Redesigning a minibinder against a phage protein

The target is a phage protein from the Terrabacteria group.

Target sequence: MLTLIKLKEDEQVIIYEYIPEDDISNGKGSVTFNKKDAEVIDFSLSEIENEEYFMLYRNKSFSVVRDFIEKQEFPENYKIAWY

Starting binder sequence: MSEEKLKKEFEYYFVLLSYLKEEAKKLKKKYENSKNEELKKLIDDIIFYYETDVKILKKQFKKNPAEAKKALKLLKKIVFEFYFYLKILRRRLQ

Predicted structure:
């Protein structure tokens, strides 16, 4: 379970916050993309991902936001369930 | 750890990551005609993660010693994760 929340959008940049397992106590992460070339400018891992072997939530957020850029559709909120 | 050892360790893990990227590219070419779109997207995503991490980690490593130590810790995590993804992908080829 993962929720993305749009924090900022302008002509050049899109920023999403992600919430692992929809539980703020896991720490929020963020991903920042350049909208022109769909490259990542920066990211901040959630607190739980610093303790895990895998950046599962960051990586899923990367994949989803890349899809947003491809479709040019940037929802305010987006929920992902993959169990 | 001295700055010299930190640089050598970073370079070692970066070489490993570059090797893993080349292996992923071979899998991408092998799978390019596959009907399994989900697997092709996974391969593309993994290569994208690598390219992103390389750029960001190189910048972070050059900032200062504290950021360089954080970048090395993240680099080791990325190498482990990428190796695991490749194992999964290779099994699906079998």

Every structure and every effect on binding described here comes from a computer model's assessment of the interface, not from measurement.

Q: Binder T52, in helix 2, rests against target V40 and F62. What does T52M do to the starting design?

A: Predicted affinity decreases. Methionine touches target E39 and V40 but leaves F62, and neighboring binder residues lose contacts with target F33, S63 and D67. The longer side chain may keep the helix from seating closely.

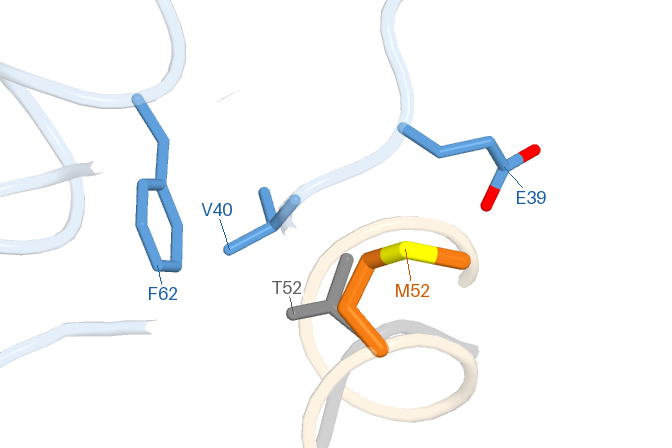
T52M is shown near target E39, V40 and F62, with the old side chain gray, the new one orange and target residues blue. In every panel, a dashed line is a polar contact in that particular model; the description keeps to bonds found in a majority of the models.

Q: Binder K41 hydrogen-bonds to target S63 and forms a salt bridge with target D67, while binder F84 lies against target F54. How does K41R+F84Y fare?

A: It is predicted to be neutral and is not kept. Arginine preserves both interactions and also bonds to the backbone of target S63, while tyrosine stays on target F54. Retaining the positive charge and the aromatic ring probably explains the similar result.

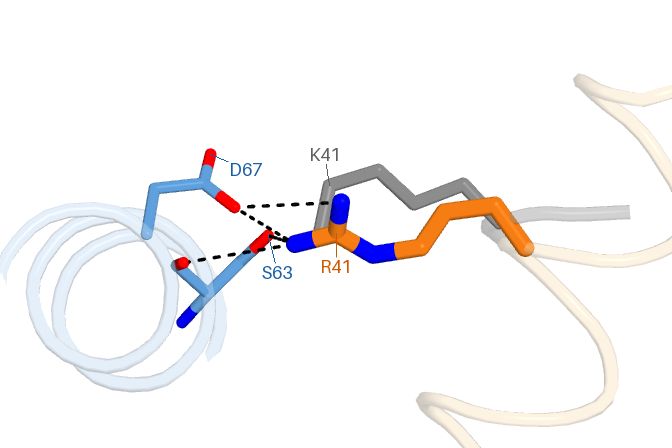
K41R is shown with target S63 and D67.

Q: Binder Y49 contacts target N59 and F62 and hydrogen-bonds to the N59 backbone, and binder D53 forms a salt bridge with target R58. What follows from Y49R+D53K?

A: Predicted affinity decreases sharply, and the model cannot place the binder reliably. Both changes bring positive charge near target R58, so repulsion is plausible, but their effects cannot be separated.

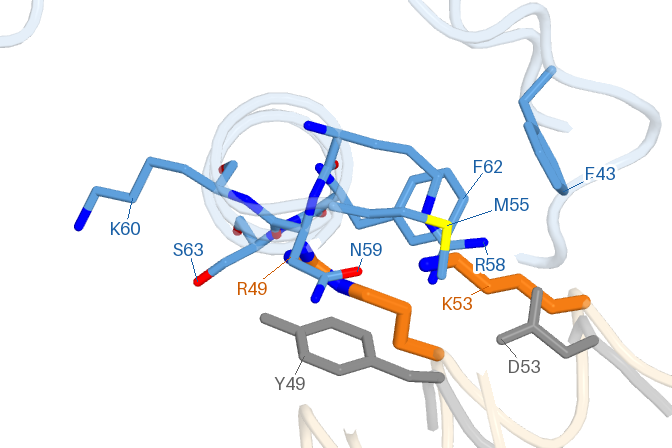
Y49R+D53K is overlaid on the earlier design's pose near target R58, N59 and F62.

Q: What about K41H+T52K, which replaces the binder's lysine at target S63 and D67 and its threonine at target V40 and F62?

A: The pair is predicted to be strongly deleterious, leaving the binding arrangement uncertain. Histidine, shorter and mostly uncharged, may fail to sustain the salt bridge, while the new lysine would bring charge to a nonpolar patch.

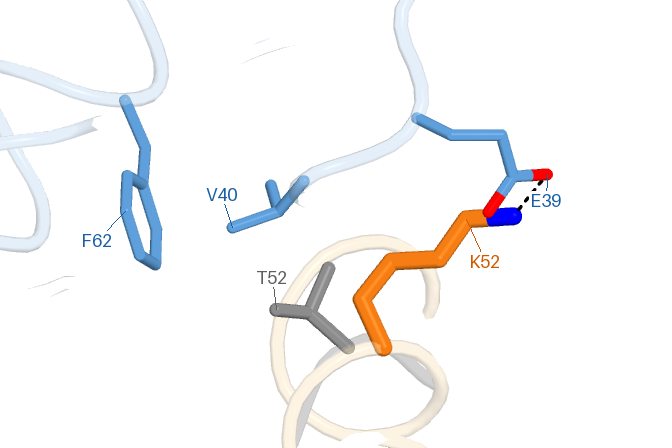
T52K is shown with target E39, V40 and F62.

Q: In helix 3, binder L74 touches target F43. Binder E81 leans on target F54 and hydrogen-bonds to target N59 and the target's M55 backbone. What does L74K+E81D do?

A: It is predicted to be deleterious. The lysine finds no lasting partner, the aspartate only grazes target Y53, F54 and M55, and binder K77 loses contact with target M55. Lost hydrophobic contact and aspartate's shorter reach could both contribute.

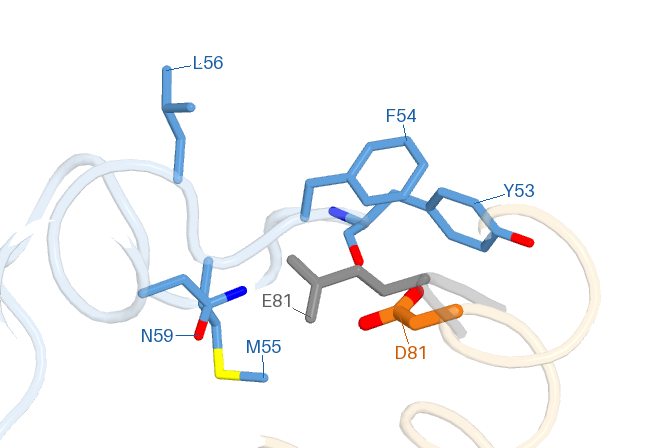
E81D is shown with target Y53, F54, M55 and N59.

Q: Binder K77 hydrogen-bonds to the target backbone at E49 and E52 and lies along target M55, while binder K41 engages target S63 and D67. How does K41Y+K77W compare with the running best?

A: Predicted affinity decreases greatly, and no dependable complex emerges. Bulky aromatic rings probably cannot stand in for flexible lysines whose charged tips bond to oxygen atoms, though either change might dominate.

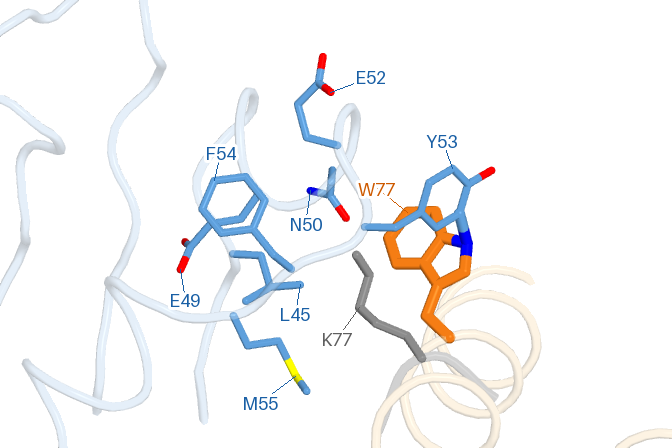
K77W is shown with target E49, N50, E52 and M55.

Q: Binder K55 forms a salt bridge with target E39. What is the effect of K55V?

A: The change is predicted to be deleterious. Valine makes no persistent contact, and other helix 2 residues lose interactions with target F33, S63 and D67. This suggests that the salt bridge helps position the whole helix.

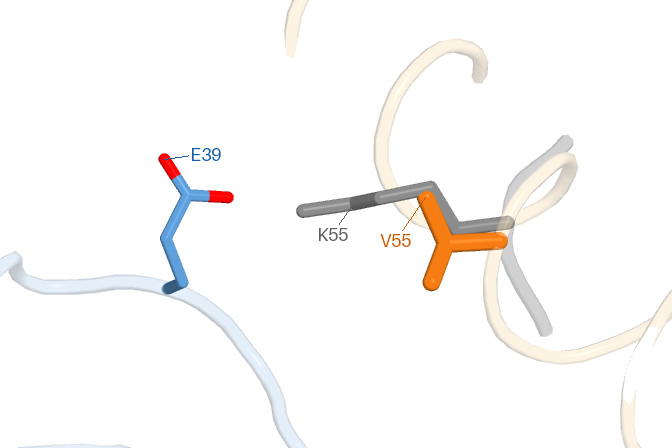
K55V is shown beside target E39.

Q: Binder F80 sits against target Y53 and F54, and binder E81 touches target F54 while hydrogen-bonding to target M55 and N59. What happens with F80Y+E81V?

A: Predicted affinity is about unchanged, and the starting design remains the running best. Tyrosine keeps only target F54, and valine lies against target F54 and M55. Nonpolar contact may offset the lost hydrogen bonds, which appear dispensable in this pairing.

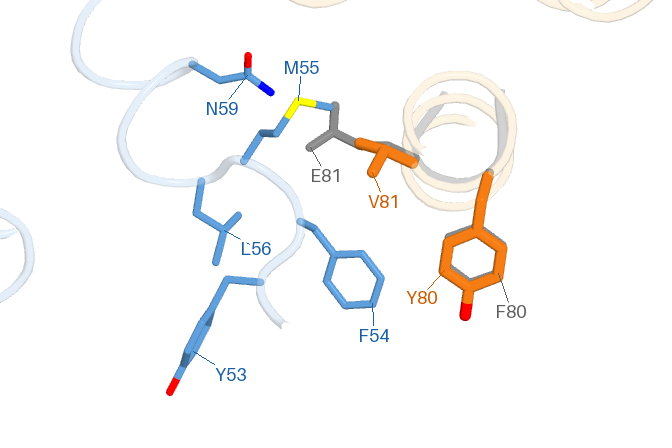
F80Y+E81V is shown with target Y53, F54, M55 and N59.

Q: Binder K21, in helix 1, has no regular contact with the target. Binder Y49 meets target N59 and F62 and bonds to the N59 backbone. What does K21M+Y49I do?

A: Predicted affinity increases greatly, and both changes enter the running best. Isoleucine retains target N59 and F62 without the hydrogen bond, and methionine stays out of the interface. A compact hydrophobic side chain may fit better than tyrosine, or methionine may help the binder's fold; the contacts do not settle it.

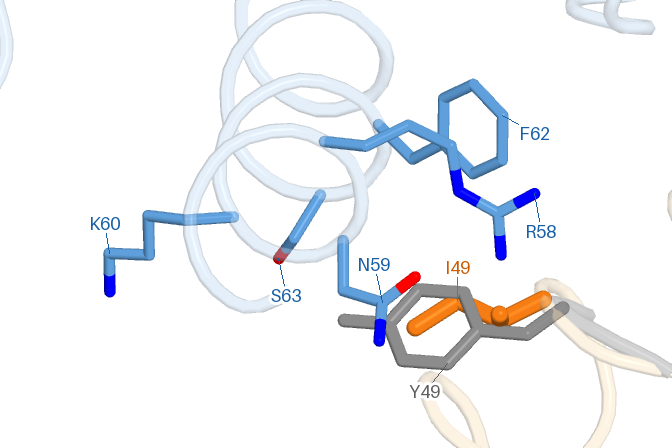
Y49I is shown with target R58, N59, F62 and S63.

Q: Binder I56 rests on target F43. How does I56L fare?

A: It is predicted to be beneficial and is carried forward. Leucine touches the same target residue, so no new partner explains the gain. Its different branching may suit the aromatic ring, or its greater preference for helices may steady helix 2.

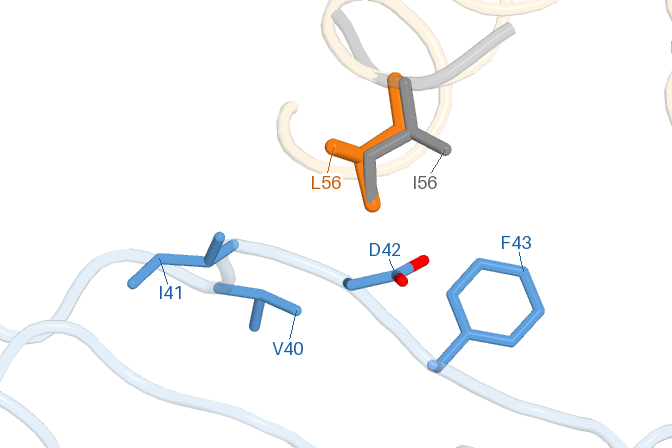
I56L is shown with target V40, I41, D42 and F43.

Q: Binder F48 nestles among target F33, V40, F62 and R66, and binder E81 engages target F54, M55 and N59. What comes of F48E+E81M?

A: A large decrease in affinity is predicted. The new glutamate only brushes target R66, and binder K41 and D45 lose their bonds to target S63, with the salt bridge to target D67 also gone. Methionine contacts target F54 and M55 as the tolerated valine did, which makes loss of the phenylalanine the likelier cause without proving it.

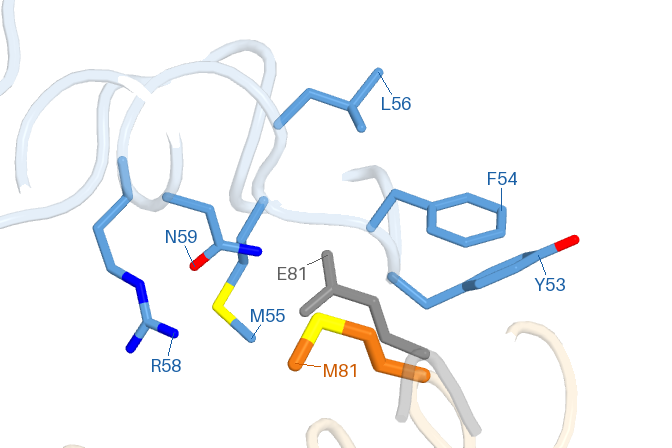
E81M is shown with target F54, M55 and N59.

Q: Binder F84 lies against target F54. What does F84N do?

A: The change is predicted to be neutral and is not adopted. Asparagine still reaches target F54 despite being smaller and polar, so this binder position does not seem to need an aromatic ring.

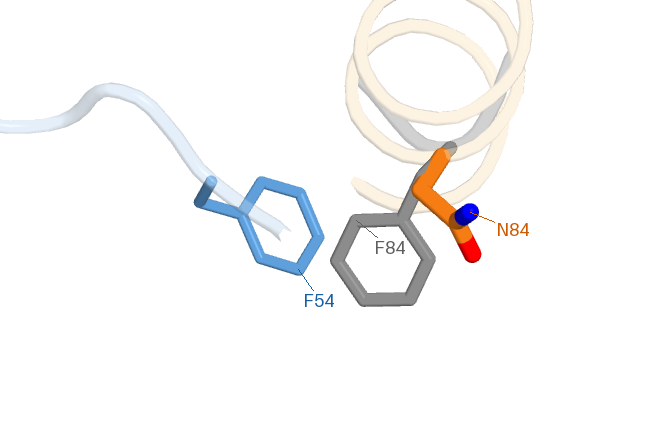
F84N is shown beside target F54.

Q: Binder K41 bonds to target S63 and D67, and binder L56 covers target F43. What is the result of K41L+L56P?

A: The variant is predicted to be strongly deleterious, with no trustworthy placement on the target. Leucine cannot make lysine's polar interactions, and proline tends to break helices, so either could unseat helix 2.

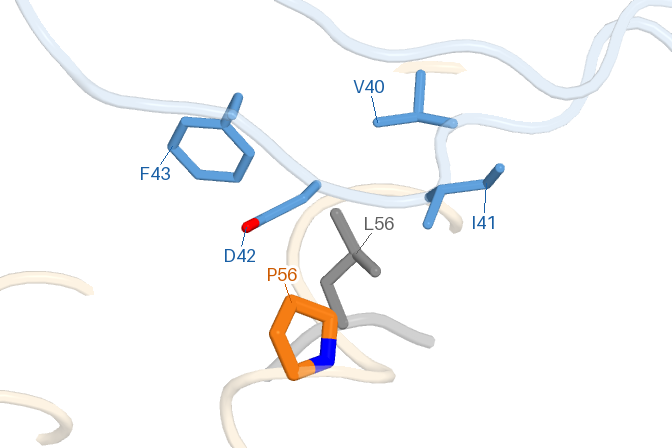
L56P is shown with target V40, I41, D42 and F43.

Q: Binder L42 has no consistent target partner, and binder I78 only skims target M55. How does L42F+I78A turn out?

A: Predicted affinity increases, and both changes join the running best. Phenylalanine remains off the target and alanine still only skims target M55. Binder K77 gains contact with target N50, and binder E81 gains one with target M55 as binder L74 loses its own. The binder's helices may settle differently, but neither change can be credited alone.

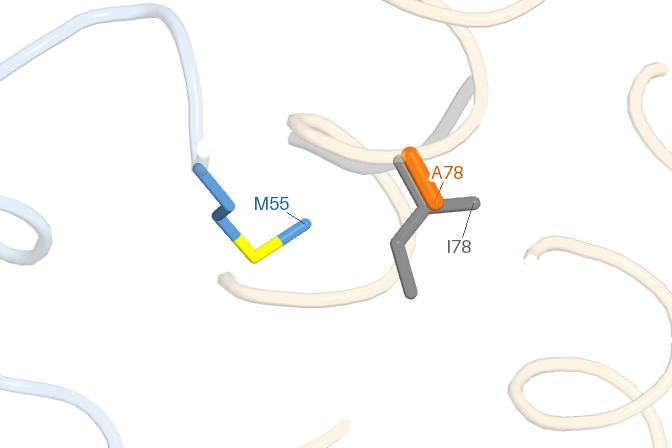
I78A is shown beside target M55.

Q: Binder L56 now contacts target V40, I41 and F43. Binder E81 rests on target F54 and M55 and hydrogen-bonds to target M55 and N59. What about L56I+E81K?

A: Predicted affinity decreases steeply. Isoleucine misses target I41, lysine keeps only target F54, and binder I49 and K77 also lose contacts. Undoing the earlier leucine change probably costs something, and a positive charge near target R58 may add to it.

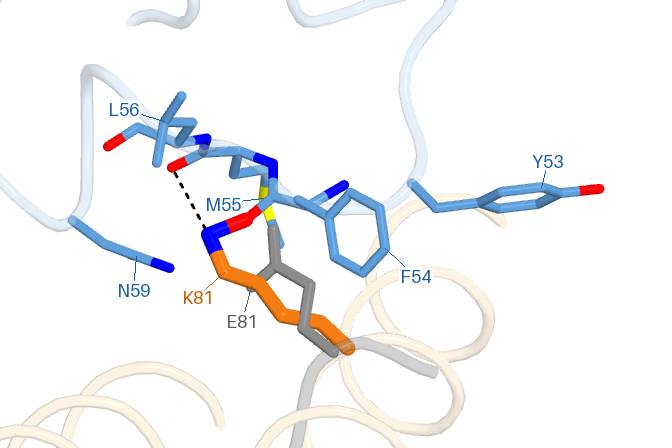
E81K is shown with target Y53, F54, M55 and N59.

Q: Binder D44 lightly touches target R66, while binder F48 fills the patch of target F33, V40, F62 and R66. What does D44Y+F48D do?

A: It is predicted to be strongly deleterious. Tyrosine finds no stable partner, the new aspartate retains only target R66, and nearby bonds to target S63 and D67 are lost. The resemblance to the variant containing F48E suggests that an acid is poorly suited to this largely hydrophobic patch.

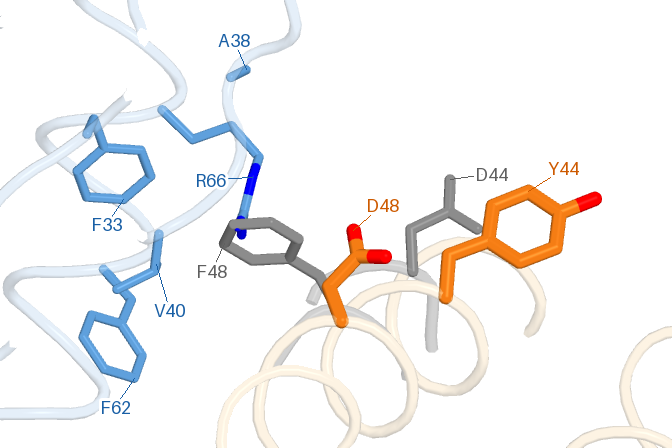
D44Y+F48D is shown with target F33, V40, F62 and R66.

Q: How does D44L+E81Q fare, replacing the binder's aspartate at the edge of target R66 and its glutamate at target F54, M55 and N59?

A: Predicted affinity decreases. Leucine makes only glancing contact with target R66, and glutamine keeps the hydrogen bonds but no longer nestles against target M55. Binder I49 loses target F62, although other contacts appear, including binder L74 with target L45. These mixed shifts give no clear explanation.

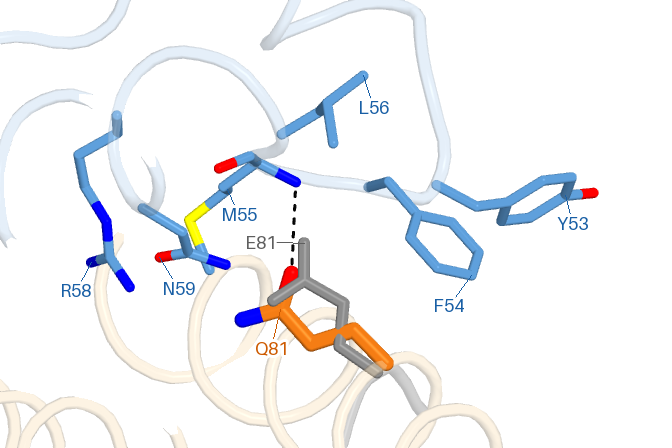
E81Q is shown with target F54, M55, R58 and N59.

Q: Binder F48 touches target F33, V40, F62 and R66, and binder D53 pairs with target R58. What follows from F48V+D53E?

A: The pair is predicted to be strongly deleterious, and the binder's position becomes unclear. Valine is hydrophobic but may be too small to replace the ring. Glutamate keeps the negative charge, yet its extra length could misalign the salt bridge.

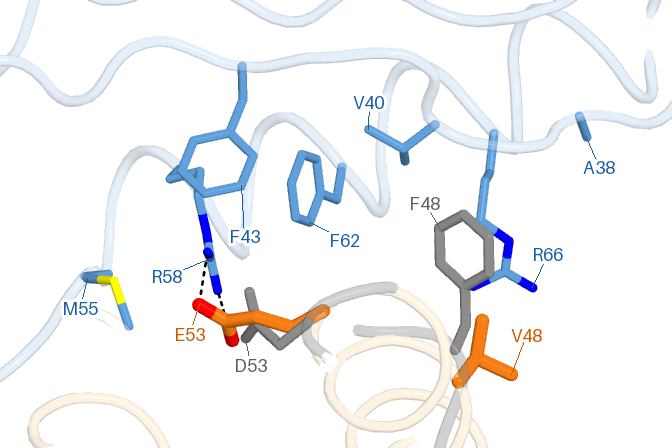
F48V+D53E is shown with target V40, R58, F62 and R66.

Q: Neither K70 nor L93, both in the binder's helix 3, makes sustained contact with the target. What does K70E+L93M do?

A: It is predicted to be neutral and is not kept. Glutamate just reaches target N50 and methionine remains unengaged, so both positions are probably too peripheral to matter much.

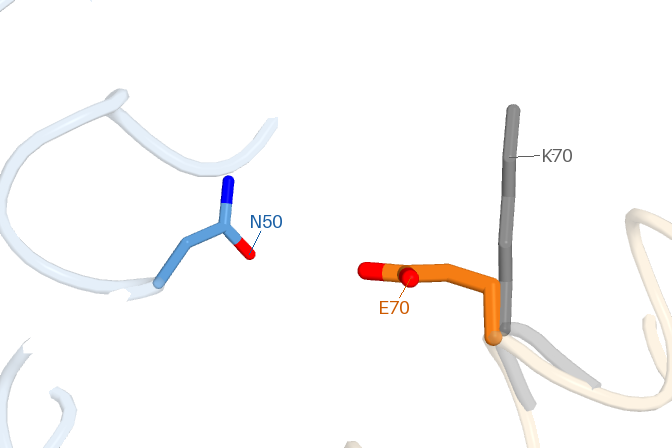
K70E is shown beside target N50.

The best design overall carries K21M+L42F+Y49I+I56L+I78A. Its predicted affinity is far higher than that of the start, and its interface is modelled with confidence.

Final binder sequence: MSEEKLKKEFEYYFVLLSYLMEEAKKLKKKYENSKNEELKKFIDDIIFIYETDVKLLKKQFKKNPAEAKKALKLLKKAVFEFYFYLKILRRRLQ

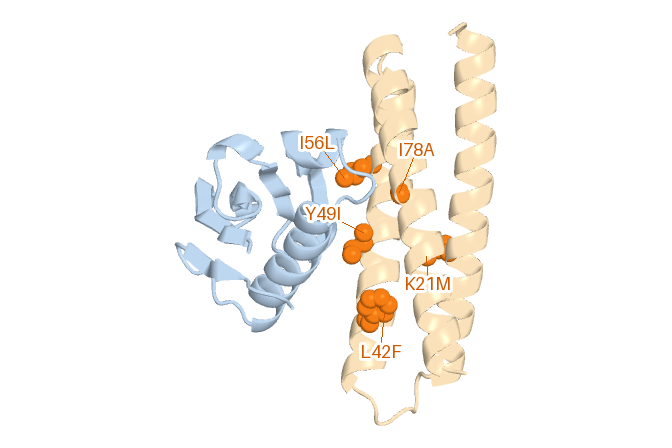
The final complex shows the target in pale blue and the binder in pale orange, with side chains that differ from the start as orange spheres.

The predictions favor a hydrophobic face on binder helix 2: aromatic F48 among target F33, V40, F62 and R66, compact I49 and small T52 against target F62, and L56 on target V40, I41 and F43. Around it they favor complementary charges, with binder lysine or arginine at 41 for target D67, binder D53 for target R58 and binder K55 for target E39. Binder D45 adds a hydrogen bond to target S63.

On helix 3, the favored design keeps binder L74 against target F43, binder K77 bonded to the target's E49 and E52 backbone, and binder F80 and E81 around target F54. The predictions tolerate tyrosine and valine together at binder 80 and 81, and a polar residue at binder 84. Positions with little target contact also deserve attention, since L42F+I78A is predicted to help as a pair.

The predictions argue against lengthening binder T52 or removing the charge of binder K55. On the less direct evidence of paired changes, they also discourage acidic or small residues at binder 48, positive charges near target R58, proline within helix 2, and uncharged replacements for binder K41 or K77.